# Side-chain replacements in a nanobody against a Bacillales group-specific protein

The target is a group-specific protein from Bacillales.

Target sequence: MKFYIGSSFSNISQVRELAAFLKEQGFRQTYDWTSNSRAEDAEELRSIGEAEFAAVKEADFVVILLPAGKGSHIELGFALGFGKRVYLYAGEDLTDNPAEASTFYFLPQVIHLIGTFEELKKELIKRECRKESR

Starting nanobody, numbered sequentially along the chain: QVQLQESGGGLVQAGGSLRLSCAASGNTSIISSMGWYRQAPGKEREFVAAINRYGVTLYADSVKGRFTISRDNAKNTVYLQMNSLKPEDTAVYYCASDMGTYWGQGTQVTVSS

Predicted starting complex, target first:
Amino acid sequence: MKFYIGSSFSNISQVRELAAFLKEQGFRQTYDWTSNSRAEDAEELRSIGEAEFAAVKEADFVVILLPAGKGSHIELGFALGFGKRVYLYAGEDLTDNPAEASTFYFLPQVIHLIGTFEELKKELIKRECRKESR
Amino acid sequence: QVQLQESGGGLVQAGGSLRLSCAASGNTSIISSMGWYRQAPGKEREFVAAINRYGVTLYADSVKGRFTISRDNAKNTVYLQMNSLKPEDTAVYYCASDMGTYWGQGTQVTVSS
């Protein structure tokens, strides 16, 4: 099973921790954007964009760690268009503050995981390991 | 583990109606959405409809206005009401959880002209 994680640069440590945890469980990361330097020109931006687009398309599931940046919301759109299941992680219920939530969070492709980061890890394994066996 | 069991398939004349059911059992607490896909002979499996735990629905363009997905929370069951059936709706219909995490065995729907 292959995965992609989207978030924001403020959440790099959580992204890396989750990626490391999933790799220990036998999953494969399609692209690690946390290792990228800041792009300096249009060609670098294009190259990164192509890699992220391909990585979302290749993934079996996508995880979005909220709060997430503009790029990750675009990636959510890609995942929805490709028909991927998307785990959307937040510390609070998304319906508690609907003015802050995107309408796209509530489409049937999106699975809400609410709680602590440790609870997120447990829920992902509970849902993704049971169908394939490692 | 989650098991999905479809029922309600069969033979129906064009213009007719049919109602499919899919009951989920096992570790159903992990299911966020349930839905239907279909596959005609020689074609790829295609999305038909889905409903999540908030009651939000999604339909393929080819079935909008004719098919209605609904759920019974107490029974862990979803239904696909198929009205105004056409010969091109002929396919094996598969229940799926969470956009293809678990699959049922499929039920045949045949629409005769």

All structures and effects on binding here are computed rather than measured, and may be mistaken.

## Round 1: A to H at position 50, Y to F at position 102

With H50 in CDR2 and F102 in CDR3, the binder scores below its parent, the starting design. Binder A50 only grazes target P108, and binder Y102 has no stable contact. The variant cannot be placed reliably, and the old contacts do not explain the loss.

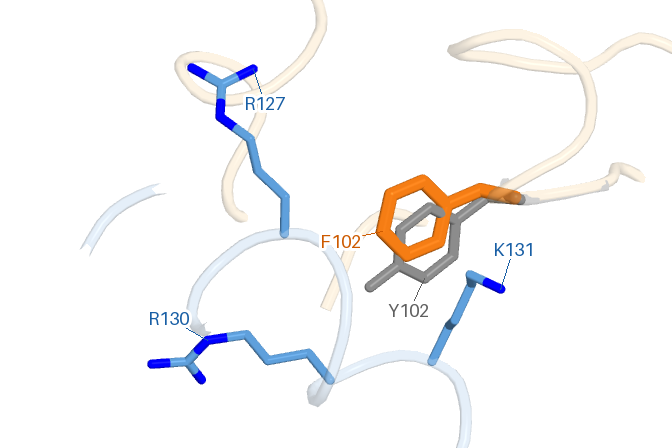
Y to F at position 102, overlaid on the parent's pose, with the old side chain gray, the new one orange and target R127, R130 and K131 blue. These views use one predicted model apiece and draw its polar contacts as dashes; a bond that most other predictions lack is treated as absent in the text.

## Round 2: M to W at position 99

Tryptophan at this CDR3 position scores below the parent. The methionine rests against target Q109, whereas the variant has no dependable pose. A rigid double ring may fit poorly where a flexible chain can adapt.

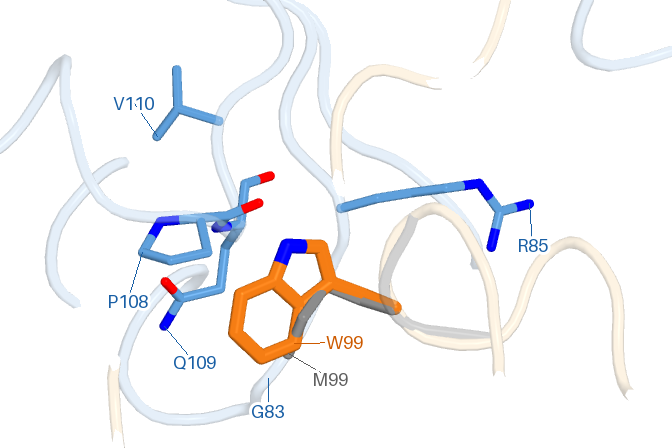
M to W at position 99, overlaid on the parent's pose near target R85, P108 and Q109.

## Round 3: L to Y at position 58

The Y58 variant scores below the parent. In CDR2, leucine makes a nonpolar contact with the ring of target P108. Tyrosine's placement is uncertain, but its longer, more polar side chain may suit that surface less well.

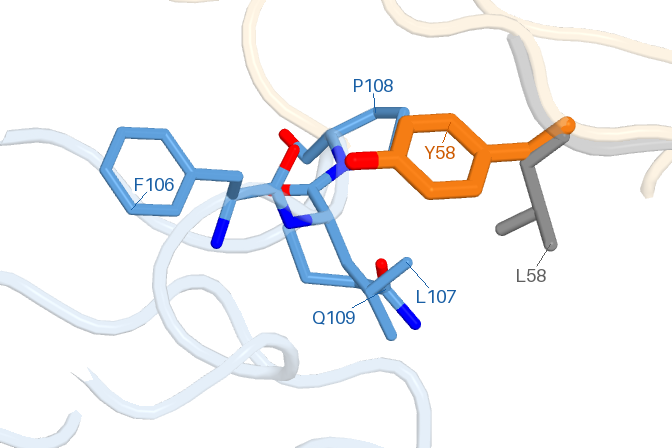
L to Y at position 58, overlaid on the parent's pose near target P108 and Q109.

## Round 4: S to N at position 32

Asparagine at this CDR1 position scores about level with the parent, so serine stays. Both lie against target I111, and asparagine adds a hydrogen bond to the backbone of target V110. The new bond may only repay the cost of taking the amide out of water.

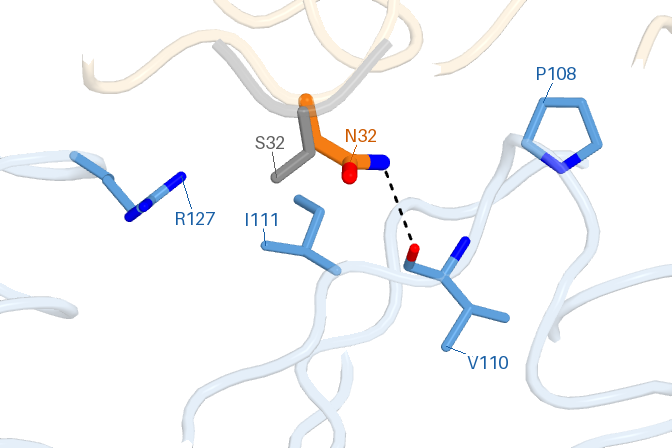
S to N at position 32, beside target V110 and I111.

## Round 5: T to I at position 57, D to E at position 98

Together, I57 and E98 score below the parent. Binder T57 in CDR2 just brushes target P108, while D98 in CDR3 sits against target I111. No trustworthy pose emerges for the pair, and either replacement could be responsible.

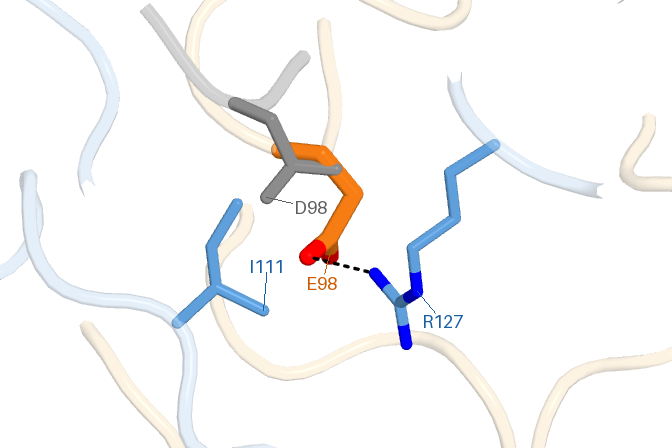
D to E at position 98, with target I111 and R127.

## Round 6: L to E at position 58, M to F at position 99

The binder carrying E58 and F99 scores far below the parent. The original leucine and methionine meet target P108 and Q109, respectively; the new contacts are uncertain. A charge beside proline and a stiff ring beside glutamine could both contribute.

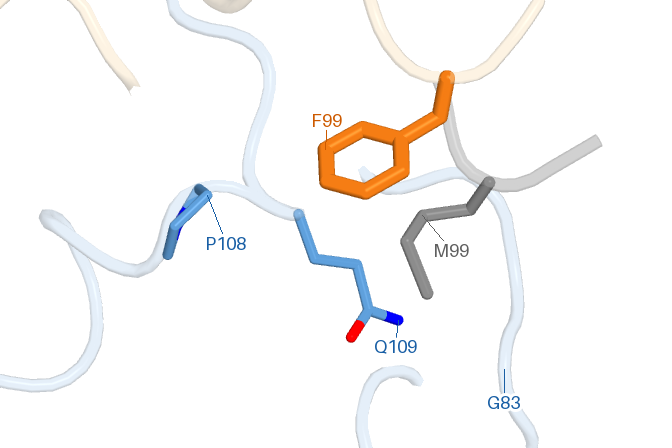
M to F at position 99, with target G83, P108 and Q109.

## Round 7: R to K at position 53, D to L at position 98

Combining K53 and L98 also scores far below the parent. Binder R53 in CDR2 scarcely reaches target H112, and binder D98 contacts target I111. Leucine might seem a natural partner for isoleucine, yet the variant finds no convincing pose. The two effects cannot be separated.

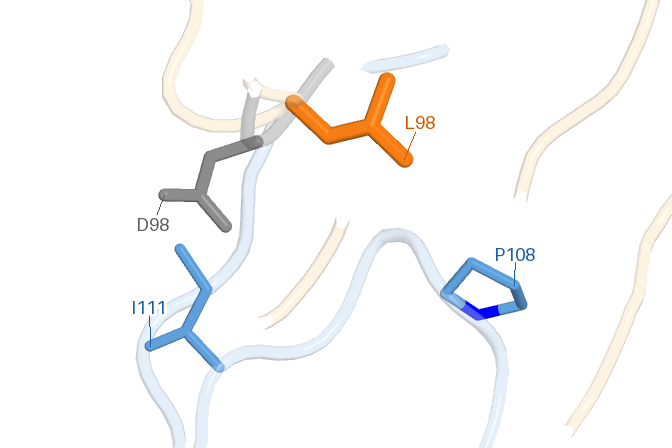
D to L at position 98, overlaid on the parent's pose near target P108 and I111.

## Round 8: I to W at position 30

Tryptophan at this CDR1 position scores above the parent and is carried forward. Isoleucine leans on target K126; tryptophan instead spreads across target L113, I114, E119 and E123, keeping the backbone hydrogen bond to R127. Covering this broader surface plausibly helps.

The pose also shifts. Binder S32 now touches target H112 and hydrogen-bonds to its backbone and side chain, while binder S33 and Y54 lose their hydrogen bonds to target P108 and H112, respectively.

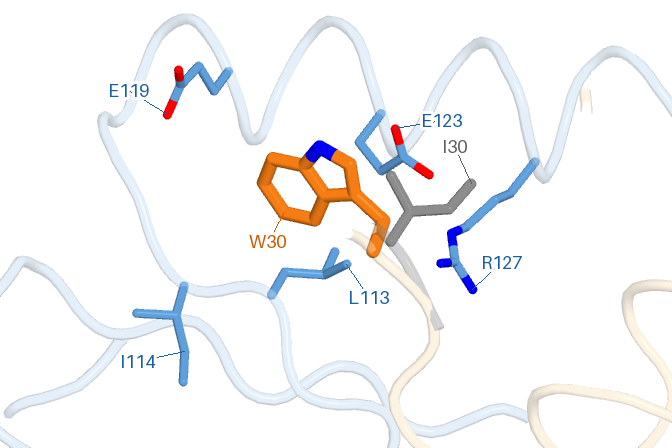
I to W at position 30, with the old binder overlaid on the new pose near target L113, I114, E119 and E123.

## Round 9: M to F at position 99

Phenylalanine alone at position 99 scores below the new parent. Methionine now lies across target P108 and Q109, and the variant cannot be positioned with confidence. As in round 2, an aromatic ring seems a poor substitute for a pliable chain.

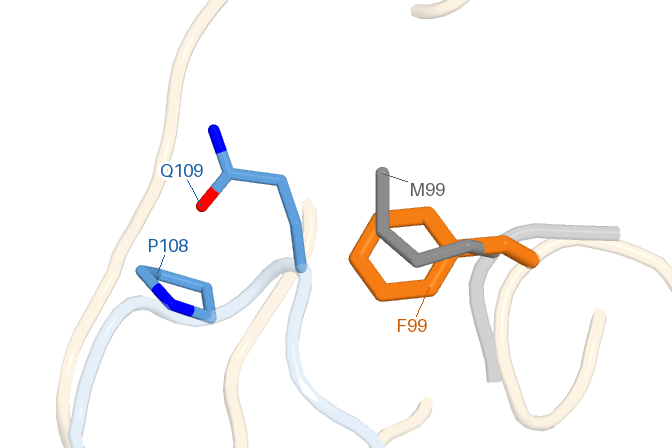
M to F at position 99, beside target P108 and Q109.

## Round 10: W to I at position 30, T to V at position 101

Restoring I30 while introducing V101 in CDR3 scores above the parent, and both are kept. Position 30 gives up tryptophan's broad contacts but retains its backbone bond to target R127. Valine sits against R127, as the parent's threonine does. The pose moves again: binder S33 regains its bond to the target P108 backbone, binder M99 reaches target R85, and binder S32 loses its hold on target H112.

This design differs from the start only by V101, which isolates valine as the gain over that design. A methyl in place of a hydroxyl may better suit the hydrocarbon stretch of arginine.

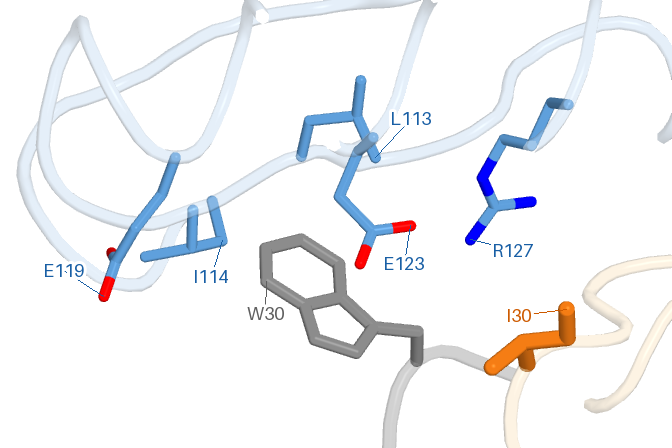
W to I at position 30, with target L113, I114, E119, E123 and R127.

## Round 11: S to Q at position 32

The Q32 variant scores above the parent and takes its place. Serine only skims target V110, I111 and H112. Glutamine settles against I111 and H112 and hydrogen-bonds to the H112 backbone. Its length probably lets the amide reach this target strand comfortably. The shorter asparagine brings no gain in round 4, although in a different parent.

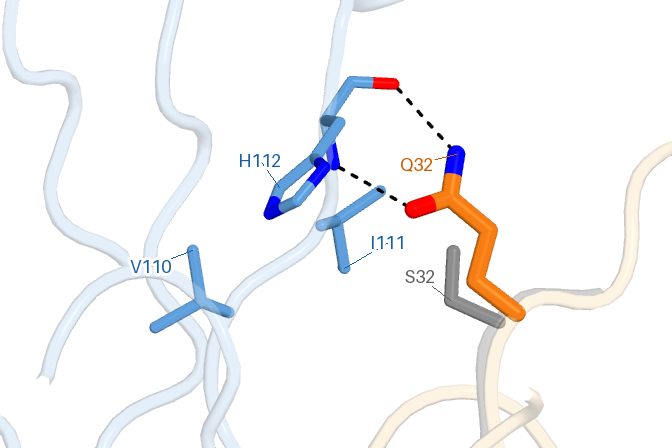
S to Q at position 32, beside target V110, I111 and H112.

## Round 12: V to A at position 101

Trimming V101 to alanine scores below the parent. Valine presses against target R127, whereas alanine hardly reaches it or target R85. A new backbone hydrogen bond from binder M99 to R85 apparently cannot make up for the lost packing.

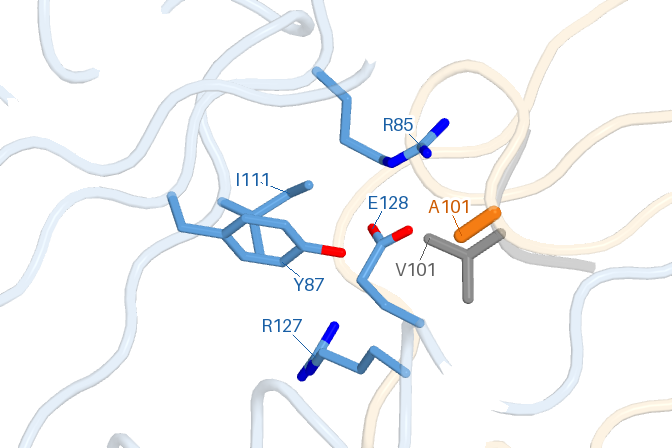
V to A at position 101, with target R85, Y87 and R127.

## Round 13: A to I at position 50, G to L at position 100

With I50 and L100, the design scores far below the parent. Binder A50 lightly touches target P108, as G100 in CDR3 does target R85. The variant has no reliable pose. Added bulk may crowd the interface, or the loop may need glycine's flexibility.

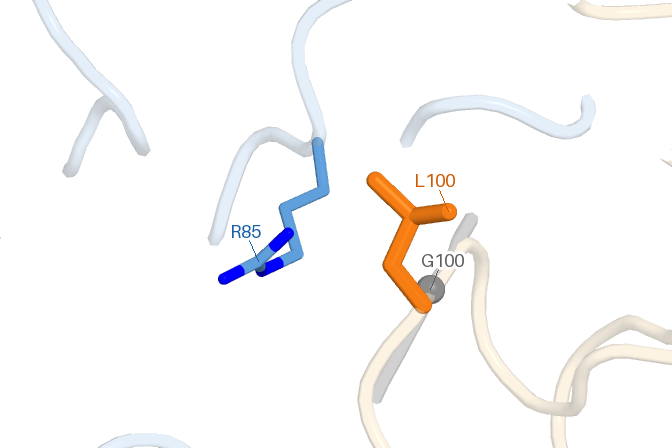
G to L at position 100, overlaid on the parent's pose near target R85.

## Round 14: Y to W at position 54

Tryptophan at this CDR2 position scores about the same as the parent, and tyrosine is retained. Both rings rest on target F106 and H112, suggesting that tyrosine already supplies enough aromatic surface.

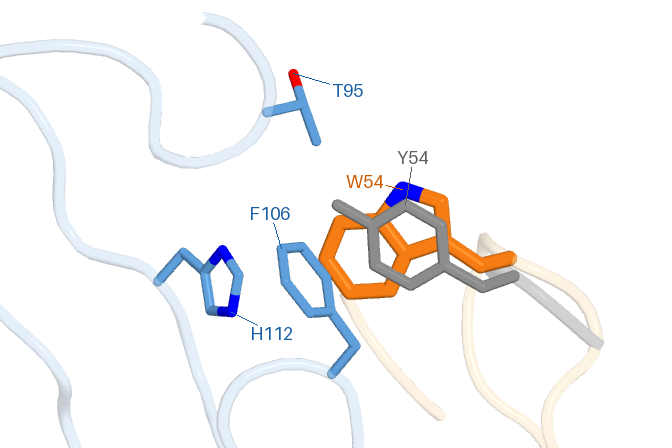
Y to W at position 54, with target T95, F106 and H112.

## Round 15: M to E at position 99

The E99 variant scores far below the parent. Methionine spans target R85, P108 and Q109. Glutamate keeps R85 and Q109 and adds a backbone hydrogen bond to R85, but leaves P108. That proline also loses binder V56, while gaining binder S33 and A50. Even with arginine nearby, partly burying a charge probably costs more than the new contacts return.

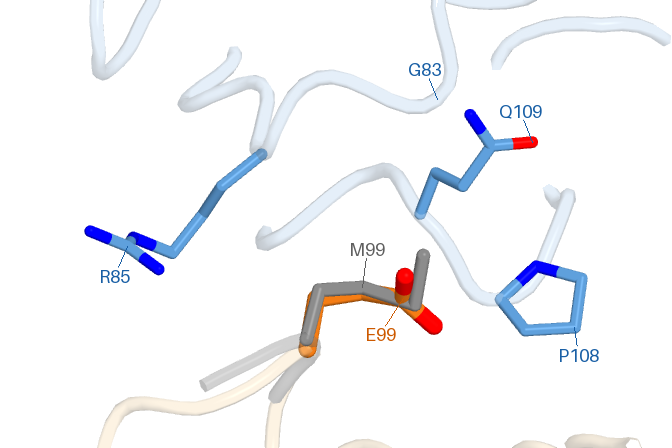
M to E at position 99, among target R85, P108 and Q109.

## Round 16: L to H at position 58

Histidine at position 58 scores below the parent. It keeps leucine's contacts with target P108 and Q109 and adds a hydrogen bond to Q109. Binder S33 also gains packing against P108, and binder M99 a backbone bond to target R85. These contacts do not explain the decline, though a preference for an aliphatic side chain would fit rounds 3 and 6 too.

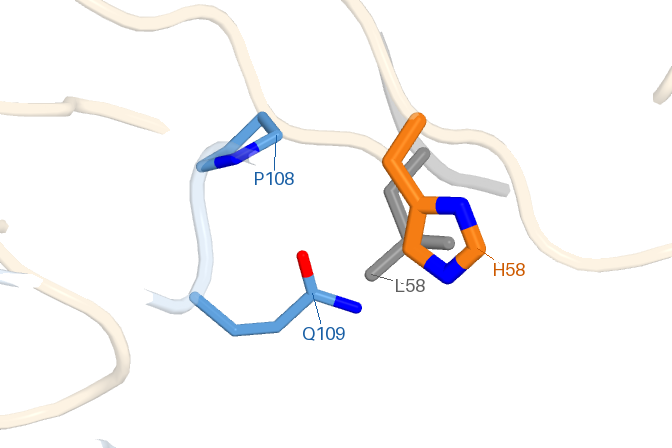
L to H at position 58, beside target P108 and Q109.

## Round 17: N to D at position 52, T to K at position 57

The CDR2 pair D52 and K57 scores far below the parent. Binder N52 hydrogen-bonds to the target F106 backbone and lies against target P108, which binder T57 only grazes. The variant's pose is unresolved. Aspartate lacks asparagine's side-chain hydrogen-bond donor, a plausible cause, but lysine may contribute too.

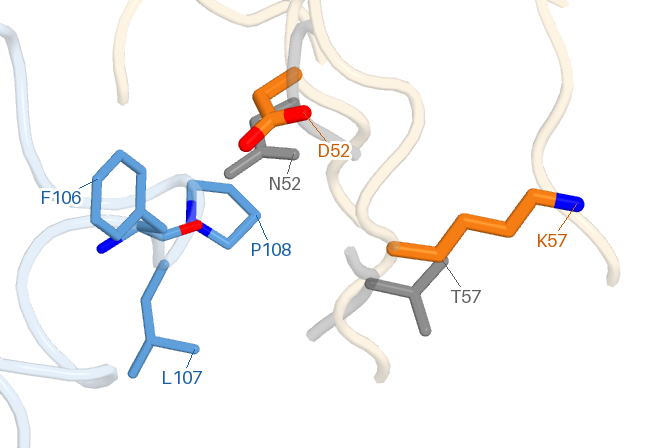
N to D at position 52 and T to K at position 57, with target F106, L107 and P108.

## The resulting design

The best design comes from round 11 and scores far above the start, with moderate confidence in its predicted interface. It carries S to Q at position 32 and T to V at position 101.

Final sequence: QVQLQESGGGLVQAGGSLRLSCAASGNTSIIQSMGWYRQAPGKEREFVAAINRYGVTLYADSVKGRFTISRDNAKNTVYLQMNSLKPEDTAVYYCASDMGVYWGQGTQVTVSS

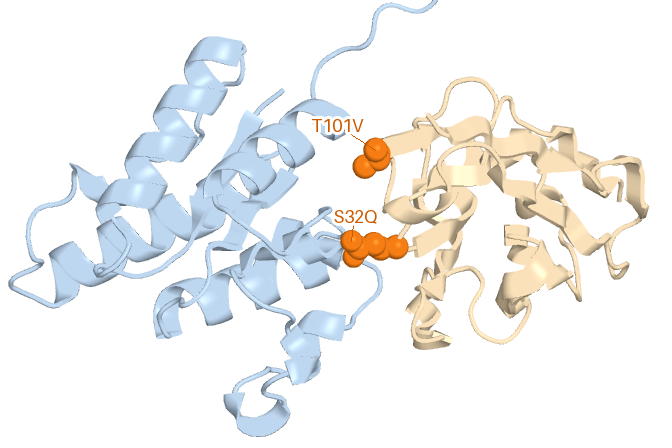
The whole final complex, with the target pale blue, the binder pale orange and side chains that differ from the start as orange spheres.

## What this target wants from a binder

The predictions favor a binder that covers the target from F106 to H112 and also reaches R85 and R127. In CDR1, they favor a long, neutral polar side chain at position 32 to meet the target H112 backbone. Binder S33 bonds to the target P108 backbone, and the backbone of binder I30 to target R127.

In CDR2, the modelled interface uses the N52 amide against the target F106 backbone, R53 bonding to target H112, an aromatic ring at position 54, and aliphatic V56 and L58 around target P108. In CDR3, it keeps D98 against target I111, flexible, nonpolar M99 across target R85, P108 and Q109, and branched V101 against target R127.

The predictions disfavor aromatic rings or a negative charge at binder position 99, polar rings at 58, and trimming 101 to alanine. Added bulk at 50 or 100 and changes at 52, 53, 57 or 98 also fare poorly, though only tested in pairs. An extra hydrogen bond alone does not ensure better predicted binding.